The target was the HTH-type transcriptional regulator NsrR from Exiguobacterium.

Target sequence: MRINVSTDYAIRTLLFAGTHPSRLVTVKEVSEAQRISENHLMKIVWILSKLDLLRTIRGRGGGFKLAKPATQIKVSEVVLQFEKMTHSTDAERSYIGGYAIPYVMDKAYSLFIDSLHSTTLNDLLIIESQKNNKNDVYEKSRSRT

Starting binder: PTEVERDMQAVAKNLPEDEWEDAFGLFLLKYPDEMHDLGMQYDPGADPDDLDDMADLAEEFFIEILAELRAQQ

Modelled complex:
Amino acid sequence: MRINVSTDYAIRTLLFAGTHPSRLVTVKEVSEAQRISENHLMKIVWILSKLDLLRTIRGRGGGFKLAKPATQIKVSEVVLQFEKMTHSTDAERSYIGGYAIPYVMDKAYSLFIDSLHSTTLNDLLIIESQKNNKNDVYEKSRSRT
Amino acid sequence: PTEVERDMQAVAKNLPEDEWEDAFGLFLLKYPDEMHDLGMQYDPGADPDDLDDMADLAEEFFIEILAELRAQQ
Repeated sequence: MRINVSTDYAIRTLLFAGTHPSRLVTVKEVSEAQRISENHLMKIVWILSKLDLLRTIRGRGGGFKLAKPATQIKVSEVVLQFEKMTHSTDAERSYIGGYAIPYVMDKAYSLFIDSLHSTTLNDLLIIESQKNNKNDVYEKSRSRT
Repeated sequence: PTEVERDMQAVAKNLPEDEWEDAFGLFLLKYPDEMHDLGMQYDPGADPDDLDDMADLAEEFFIEILAELRAQQ
């Protein structure tokens, strides 16, 4: 199962803001670091702000930061916004598989969302930090030679 | 005219049409409530909580307004 591009970009934007908790970050900065077009990122930041996941500061020297602690941001909140379920129409249900296929897919989607229920942005930050610590140990070993 | 309206007039006057999509992105950040209002004005029956749809509706109306402002110049 693959998440769509906007979900991926939204999570990466939140992670970037979460790794810089002491300052505002900008659309340009995230665009450059994550290779996301600025126009697409502006829509994502707007959506995340309307969801109370980012707080934007307008004007010169403006930017955005997490609106609440990373421990309070559920990954499922982001996924539900950007991974909208499609329901079958009555016309689709008029033949074999017209109802059954969408029904099974809706159930699979619910299980996918449930698996993310307790995952927070902070959990993702910790996973990235553990990867970085592993890389730091490896790099320190190599540089001692 | 409001700050939003003055800025939209400036975009219509000074930027080519192929830059208007990028301009919309800046308006989302600078005027977030006003852009949501544009979406609702364009389709009053739309779900105000469907933010992907609101952004698309707001952009469509934003582009239409800019085209009208340019035509008046």

All structures and changes in binding described here were computed, not measured.

The first design changed binder Glu21 to Met, Asp33 to Gly, Leu51 to Phe and Glu59 to Lys. Glu21 had grazed target Asn39, Asp33 and Glu59 had formed salt bridges with target Lys50 and Lys43, and Leu51 had nestled against the target's Trp46, Ile47, Lys50 and Leu51. Computed binding went down sharply. No reliable pose emerged, plausibly because both bridges were removed and a positive charge now faced Lys43.

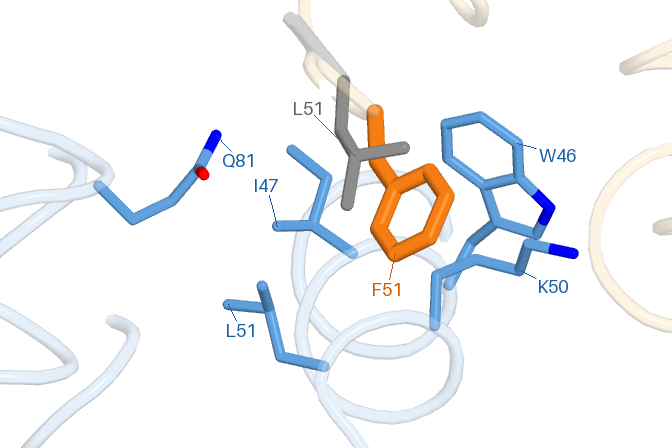
Leu51 to Phe overlaid on the incumbent's pose, with the old side chain gray, the new one orange and target Trp46, Ile47, Lys50, Leu51 and Gln81 blue. Throughout, dashed lines are the polar contacts of just the one model drawn; only those that persist from model to model count as bonds in the text.

The next design combined Asp22 to Phe, Leu26 to Phe, Leu28 to Met and Glu59 to Lys. On the target, Asp22 had brushed Asn39 and Met42, Leu26 had rested on Met42, Leu28 on Lys43 and Trp46, and Glu59 had paired with Lys43. The calculation strongly disfavored it. The binder could not be placed confidently, and the repeated charge reversal was one possible cause.

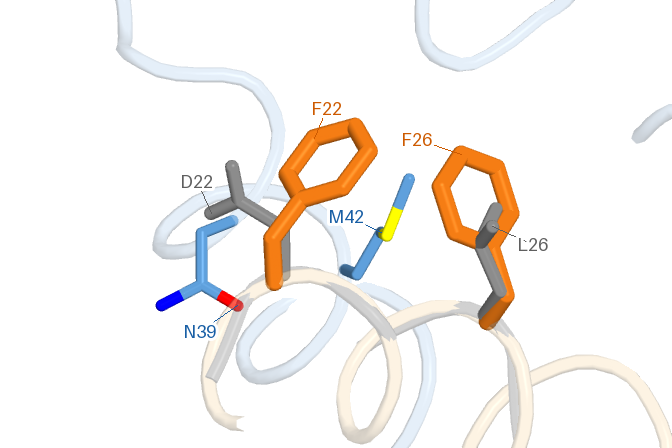
Asp22 to Phe and Leu26 to Phe, overlaid near target Asn39 and Met42.

Tyr31 to Ala, Pro32 to Val, Leu51 to Val and Glu59 to Asp followed. Tyr31 had lacked a steady contact, Pro32 had made a backbone hydrogen bond to target Trp46, and the other two had the partners already described. The predicted effect was strongly negative. No dependable pose was found, and the shorter side chains at 51 and 59 may have fallen short of their partners.

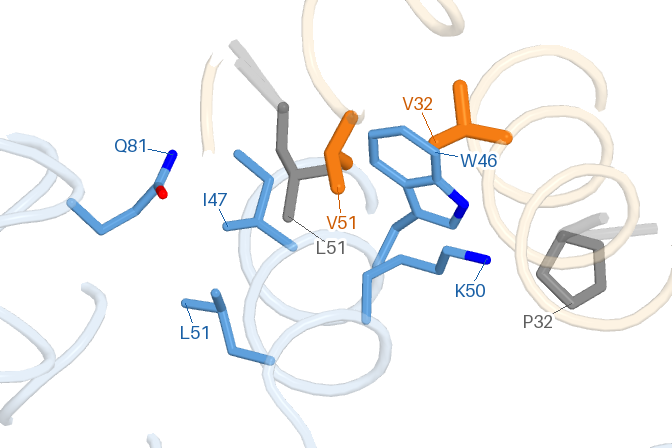
Leu51 to Val and Pro32 to Val, overlaid near target Trp46, Ile47 and Lys50.

Leu28 to Trp, tested alone, replaced a side chain lying against target Lys43 and Trp46. The modelled interface deteriorated severely. The pose became uncertain, suggesting that an indole ring was too bulky for this space.

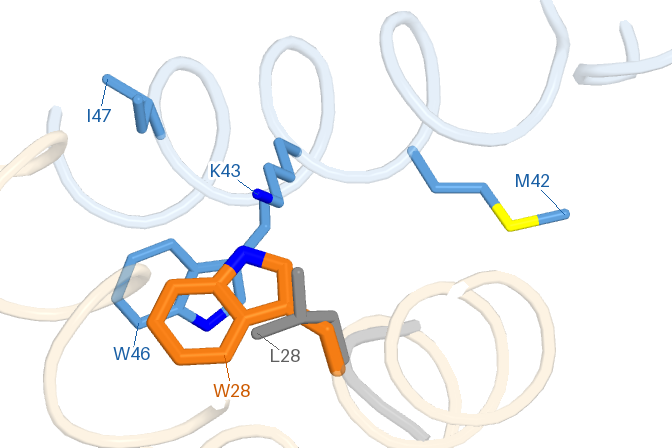
Leu28 to Trp, overlaid near target Met42, Lys43, Trp46 and Ile47.

Glu21 to Asn and Met54 to Val altered residues in light contact with target Asn39 and Trp46, respectively. Computed binding went up substantially, and this design became the incumbent. Both new residues touched the same partners just as lightly, so their contacts did not explain the gain.

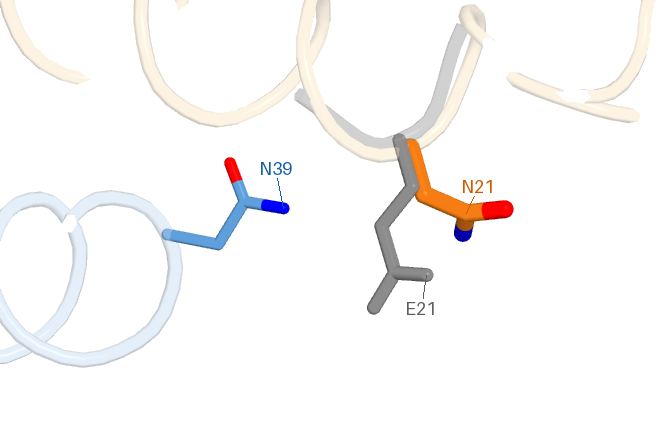
Glu21 to Asn beside target Asn39.

Asp33 to Ala and Leu51 to His replaced the partner of target Lys50 and the leucine that now contacted target Gln81 as well as the patch around Trp46. This pair was heavily disfavored by the calculation. It gave no reliable pose, perhaps because a salt bridge was lost while a polar ring entered a largely nonpolar site.

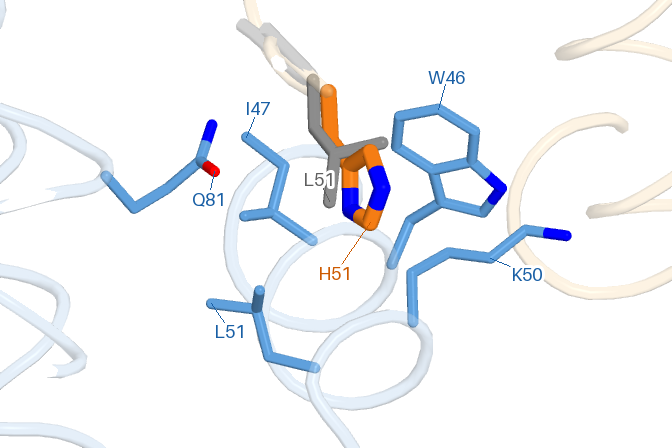
Leu51 to His, overlaid near target Trp46, Ile47, Lys50, Leu51 and Gln81.

Another design carried Asn21 to Ser, Asp22 to Leu, Pro32 to Leu and Ala55 to Asp. Asn21 had skimmed target Asn39 and Asp22 had hydrogen-bonded to it, while Pro32 had bonded to target Trp46 and Ala55 had sat against Lys43 and Trp46. Computed binding fell steeply. Placement was unresolved; leucine's lack of a hydrogen-bonding side chain, or burial of a charge at 55, may have contributed.

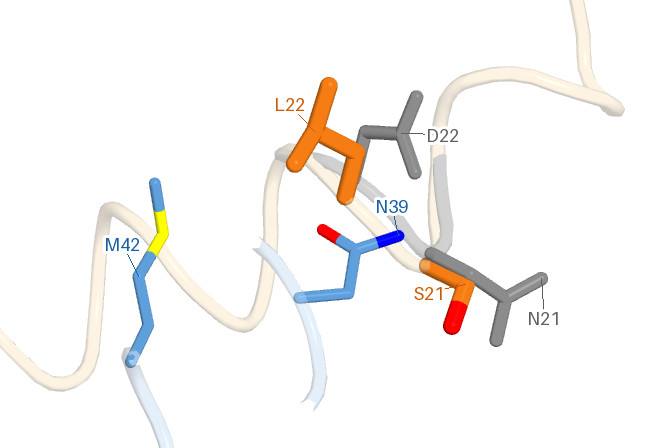
Asp22 to Leu and Asn21 to Ser, overlaid near target Asn39 and Met42.

Gly25 to Met was paired with Asp52 to Trp. Gly25 had scarcely reached target Met42, and Asp52 had formed a salt bridge with target Lys43. The predicted effect was negative. Met25 contacted target Asn39, Met42 and Lys43, and Trp52 spread over Ser6, His40, Lys43, Ile44, Ile47 and Phe82. However, the binder shifted and its Asp50 left target Lys84, so the added bulk probably disturbed the existing fit.

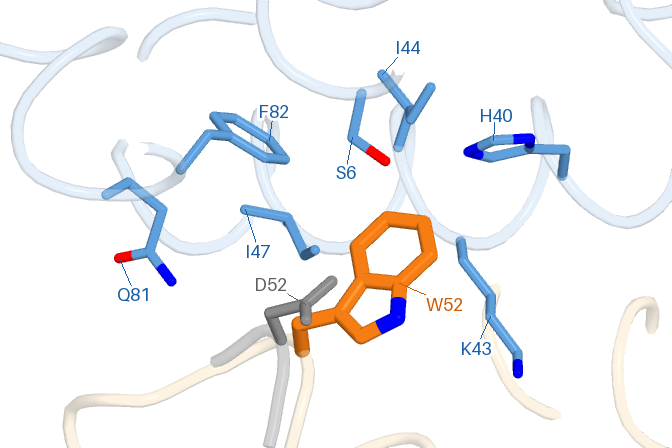
Asp52 to Trp among target Ser6, His40, Lys43, Ile44, Ile47 and Phe82.

Leu29 to Ile, His36 to Glu, Asp49 to Trp and Asp52 to Gln came next. On the target, Leu29 had covered Met42, Val45 and Trp46, His36 had met Trp46 and Lys50, Asp49 had grazed Gln81 and Lys84, and Asp52 had paired with Lys43. The modelled interface deteriorated greatly. With no trustworthy pose, the loss could not be traced to any one substitution.

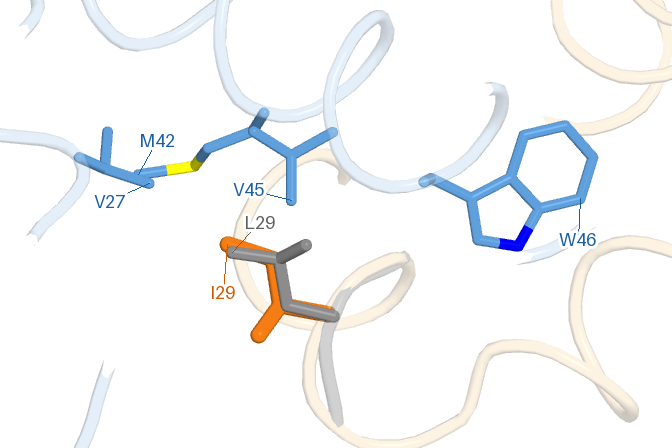
Leu29 to Ile, overlaid near target Val27, Met42, Val45 and Trp46.

Asp49 to Glu lengthened the loop residue at the fringe of target Gln81 and Lys84. Computed binding was essentially unchanged, and the incumbent stayed. Glu49 only brushed Gln81, consistent with a peripheral position that accepted either acid.

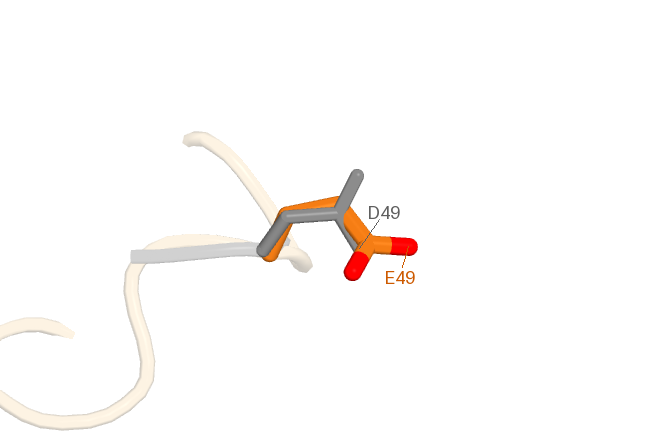
Asp49 to Glu, with no target residue near enough to be drawn.

Val54 to Tyr changed a residue that just reached target Trp46. The calculation disfavored it by a wide margin. No convincing pose remained; since methionine and valine had both been accommodated, the rigid aromatic ring probably did not fit.

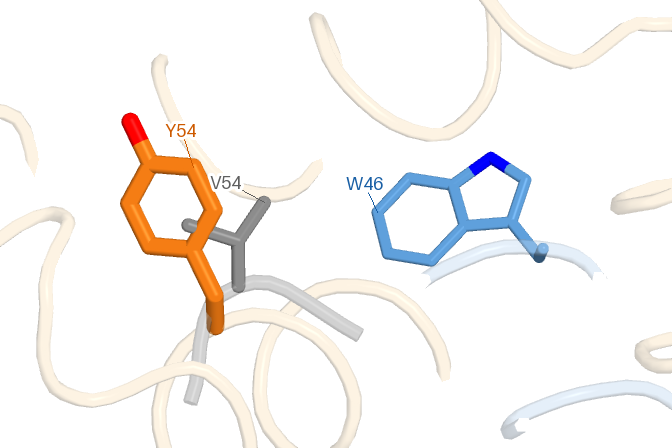
Val54 to Tyr, overlaid near target Trp46.

Asp22 to Thr replaced the hydrogen-bond partner of target Asn39. The predicted effect was positive, making this design the incumbent. Thr22 kept the bond, and a small neutral side chain may have supplied it at a lower cost in shed water than a carboxylate.

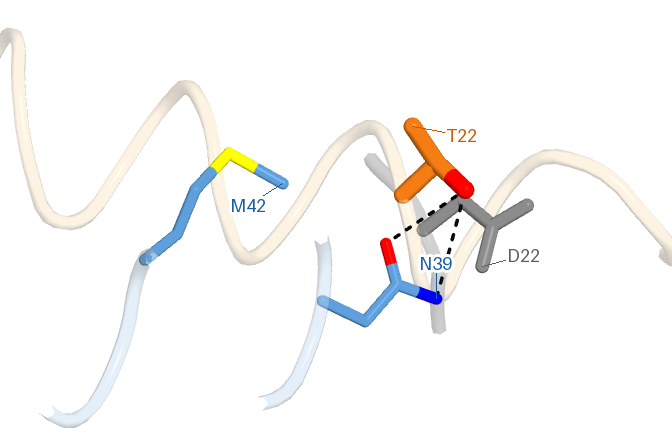
Asp22 to Thr beside target Asn39 and Met42.

Thr22 to Phe, Leu28 to Ser, Val54 to Ile and Ala55 to Ile were then combined. Thr22 had bonded to target Asn39, Leu28 and Ala55 had lain against target Lys43 and Trp46, and Val54 had grazed Trp46. Computed binding dropped sharply. The pose was indeterminate, possibly reflecting a lost hydrogen bond, a cavity at 28 or crowding at 55.

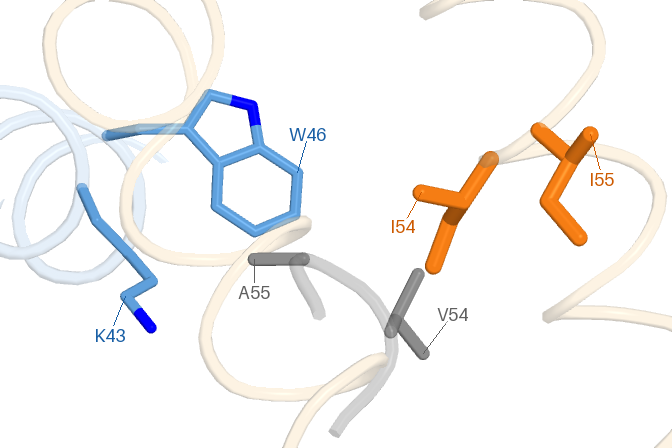
Ala55 to Ile and Val54 to Ile, overlaid near target Lys43 and Trp46.

Leu28 to Ile and Asp49 to Pro changed the leucine on target Lys43 and Trp46 and the loop residue near target Gln81 and Lys84. The modelled interface deteriorated markedly. No pose was well supported; either isoleucine's different branching or proline's restriction of the loop could have been responsible.

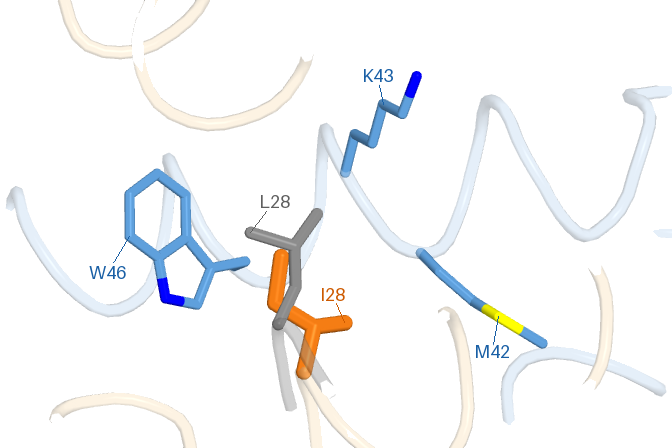
Leu28 to Ile beside target Met42, Lys43 and Trp46.

A further design joined Asn21 to Glu, Leu26 to Lys, Asp52 to Val and Val54 to Met. Asn21 and Val54 had lightly touched target Asn39 and Trp46, Leu26 had rested on target Met42, and Asp52 had paired with target Lys43. The calculation favored this design, which became the incumbent. Glu21 and Met54, both starting residues, now packed against Asn39 and Trp46, Val52 reached target Phe82, and Lys26 only skimmed Met42. Target Lys43 lost binder Asp52, Ala55 and Asp56 but gained packing from Phe24 and a salt bridge from Glu59, while binder His36 left target Lys50. The new nonpolar contacts may have outweighed these losses, although no substitution was isolated.

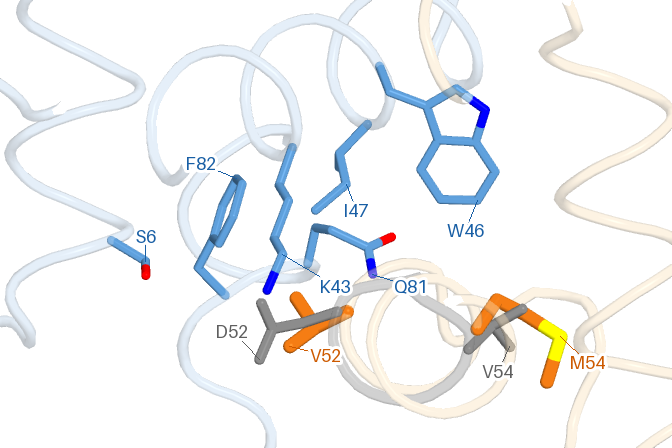
Asp52 to Val and Val54 to Met among target Lys43, Trp46, Ile47 and Phe82.

His36 to Tyr exchanged a ring lying on target Trp46. The predicted effect was neutral, and the incumbent was retained. Tyr36 still met Trp46, but binder Leu51 no longer did, which may have offset any benefit of the larger ring.

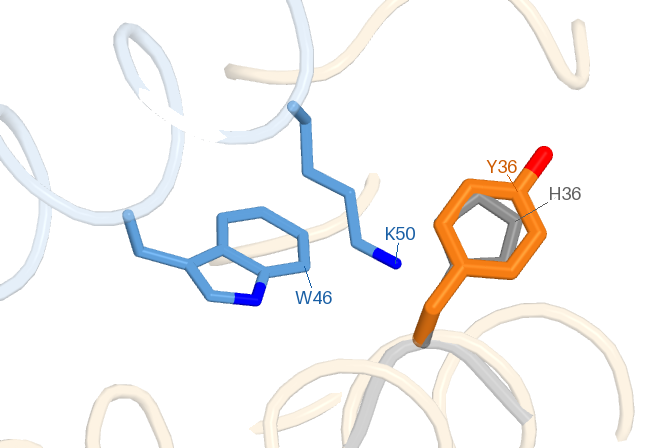
His36 to Tyr beside target Trp46 and Lys50.

The best design overall differed from the start by Asp22 to Thr, Leu26 to Lys and Asp52 to Val. Its interface was modelled with confidence, and its computed binding was far better than that of the starting binder.

Best design: PTEVERDMQAVAKNLPEDEWETAFGKFLLKYPDEMHDLGMQYDPGADPDDLVDMADLAEEFFIEILAELRAQQ

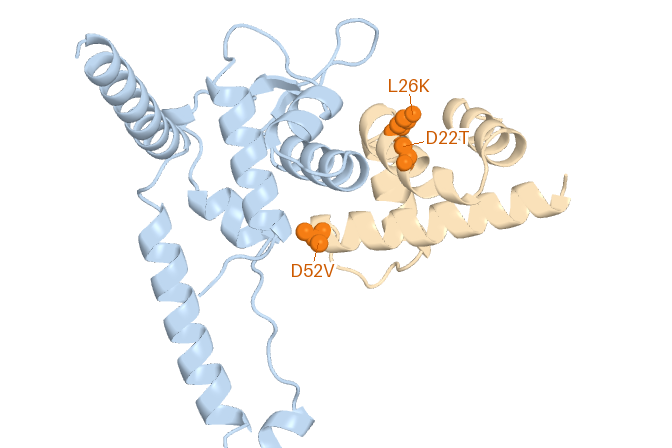
The whole final complex, with the target pale blue, the binder pale orange and side chains that differ from the start as orange spheres.

Overall, the predictions favored a close, mostly nonpolar fit around target Trp46, supplied by binder Leu28, Leu29, Leu51, Met54 and Ala55, with histidine or tyrosine at 36. Around this core, the preferred design had acids at 33 and 59 facing target Lys50 and Lys43, a small neutral hydrogen-bonding residue at 22 for Asn39, and a compact nonpolar residue at 52 for Phe82. Binder Pro32 and Lys30 added backbone hydrogen bonds to target Trp46 and Arg58. The calculations most clearly disfavored large aromatic side chains at binder positions 28 and 54. Lysine at 59, loss of the acid at 33, replacement of binder Leu51 and enlargement of Ala55 also appeared unfavorable, but were seen only alongside other substitutions.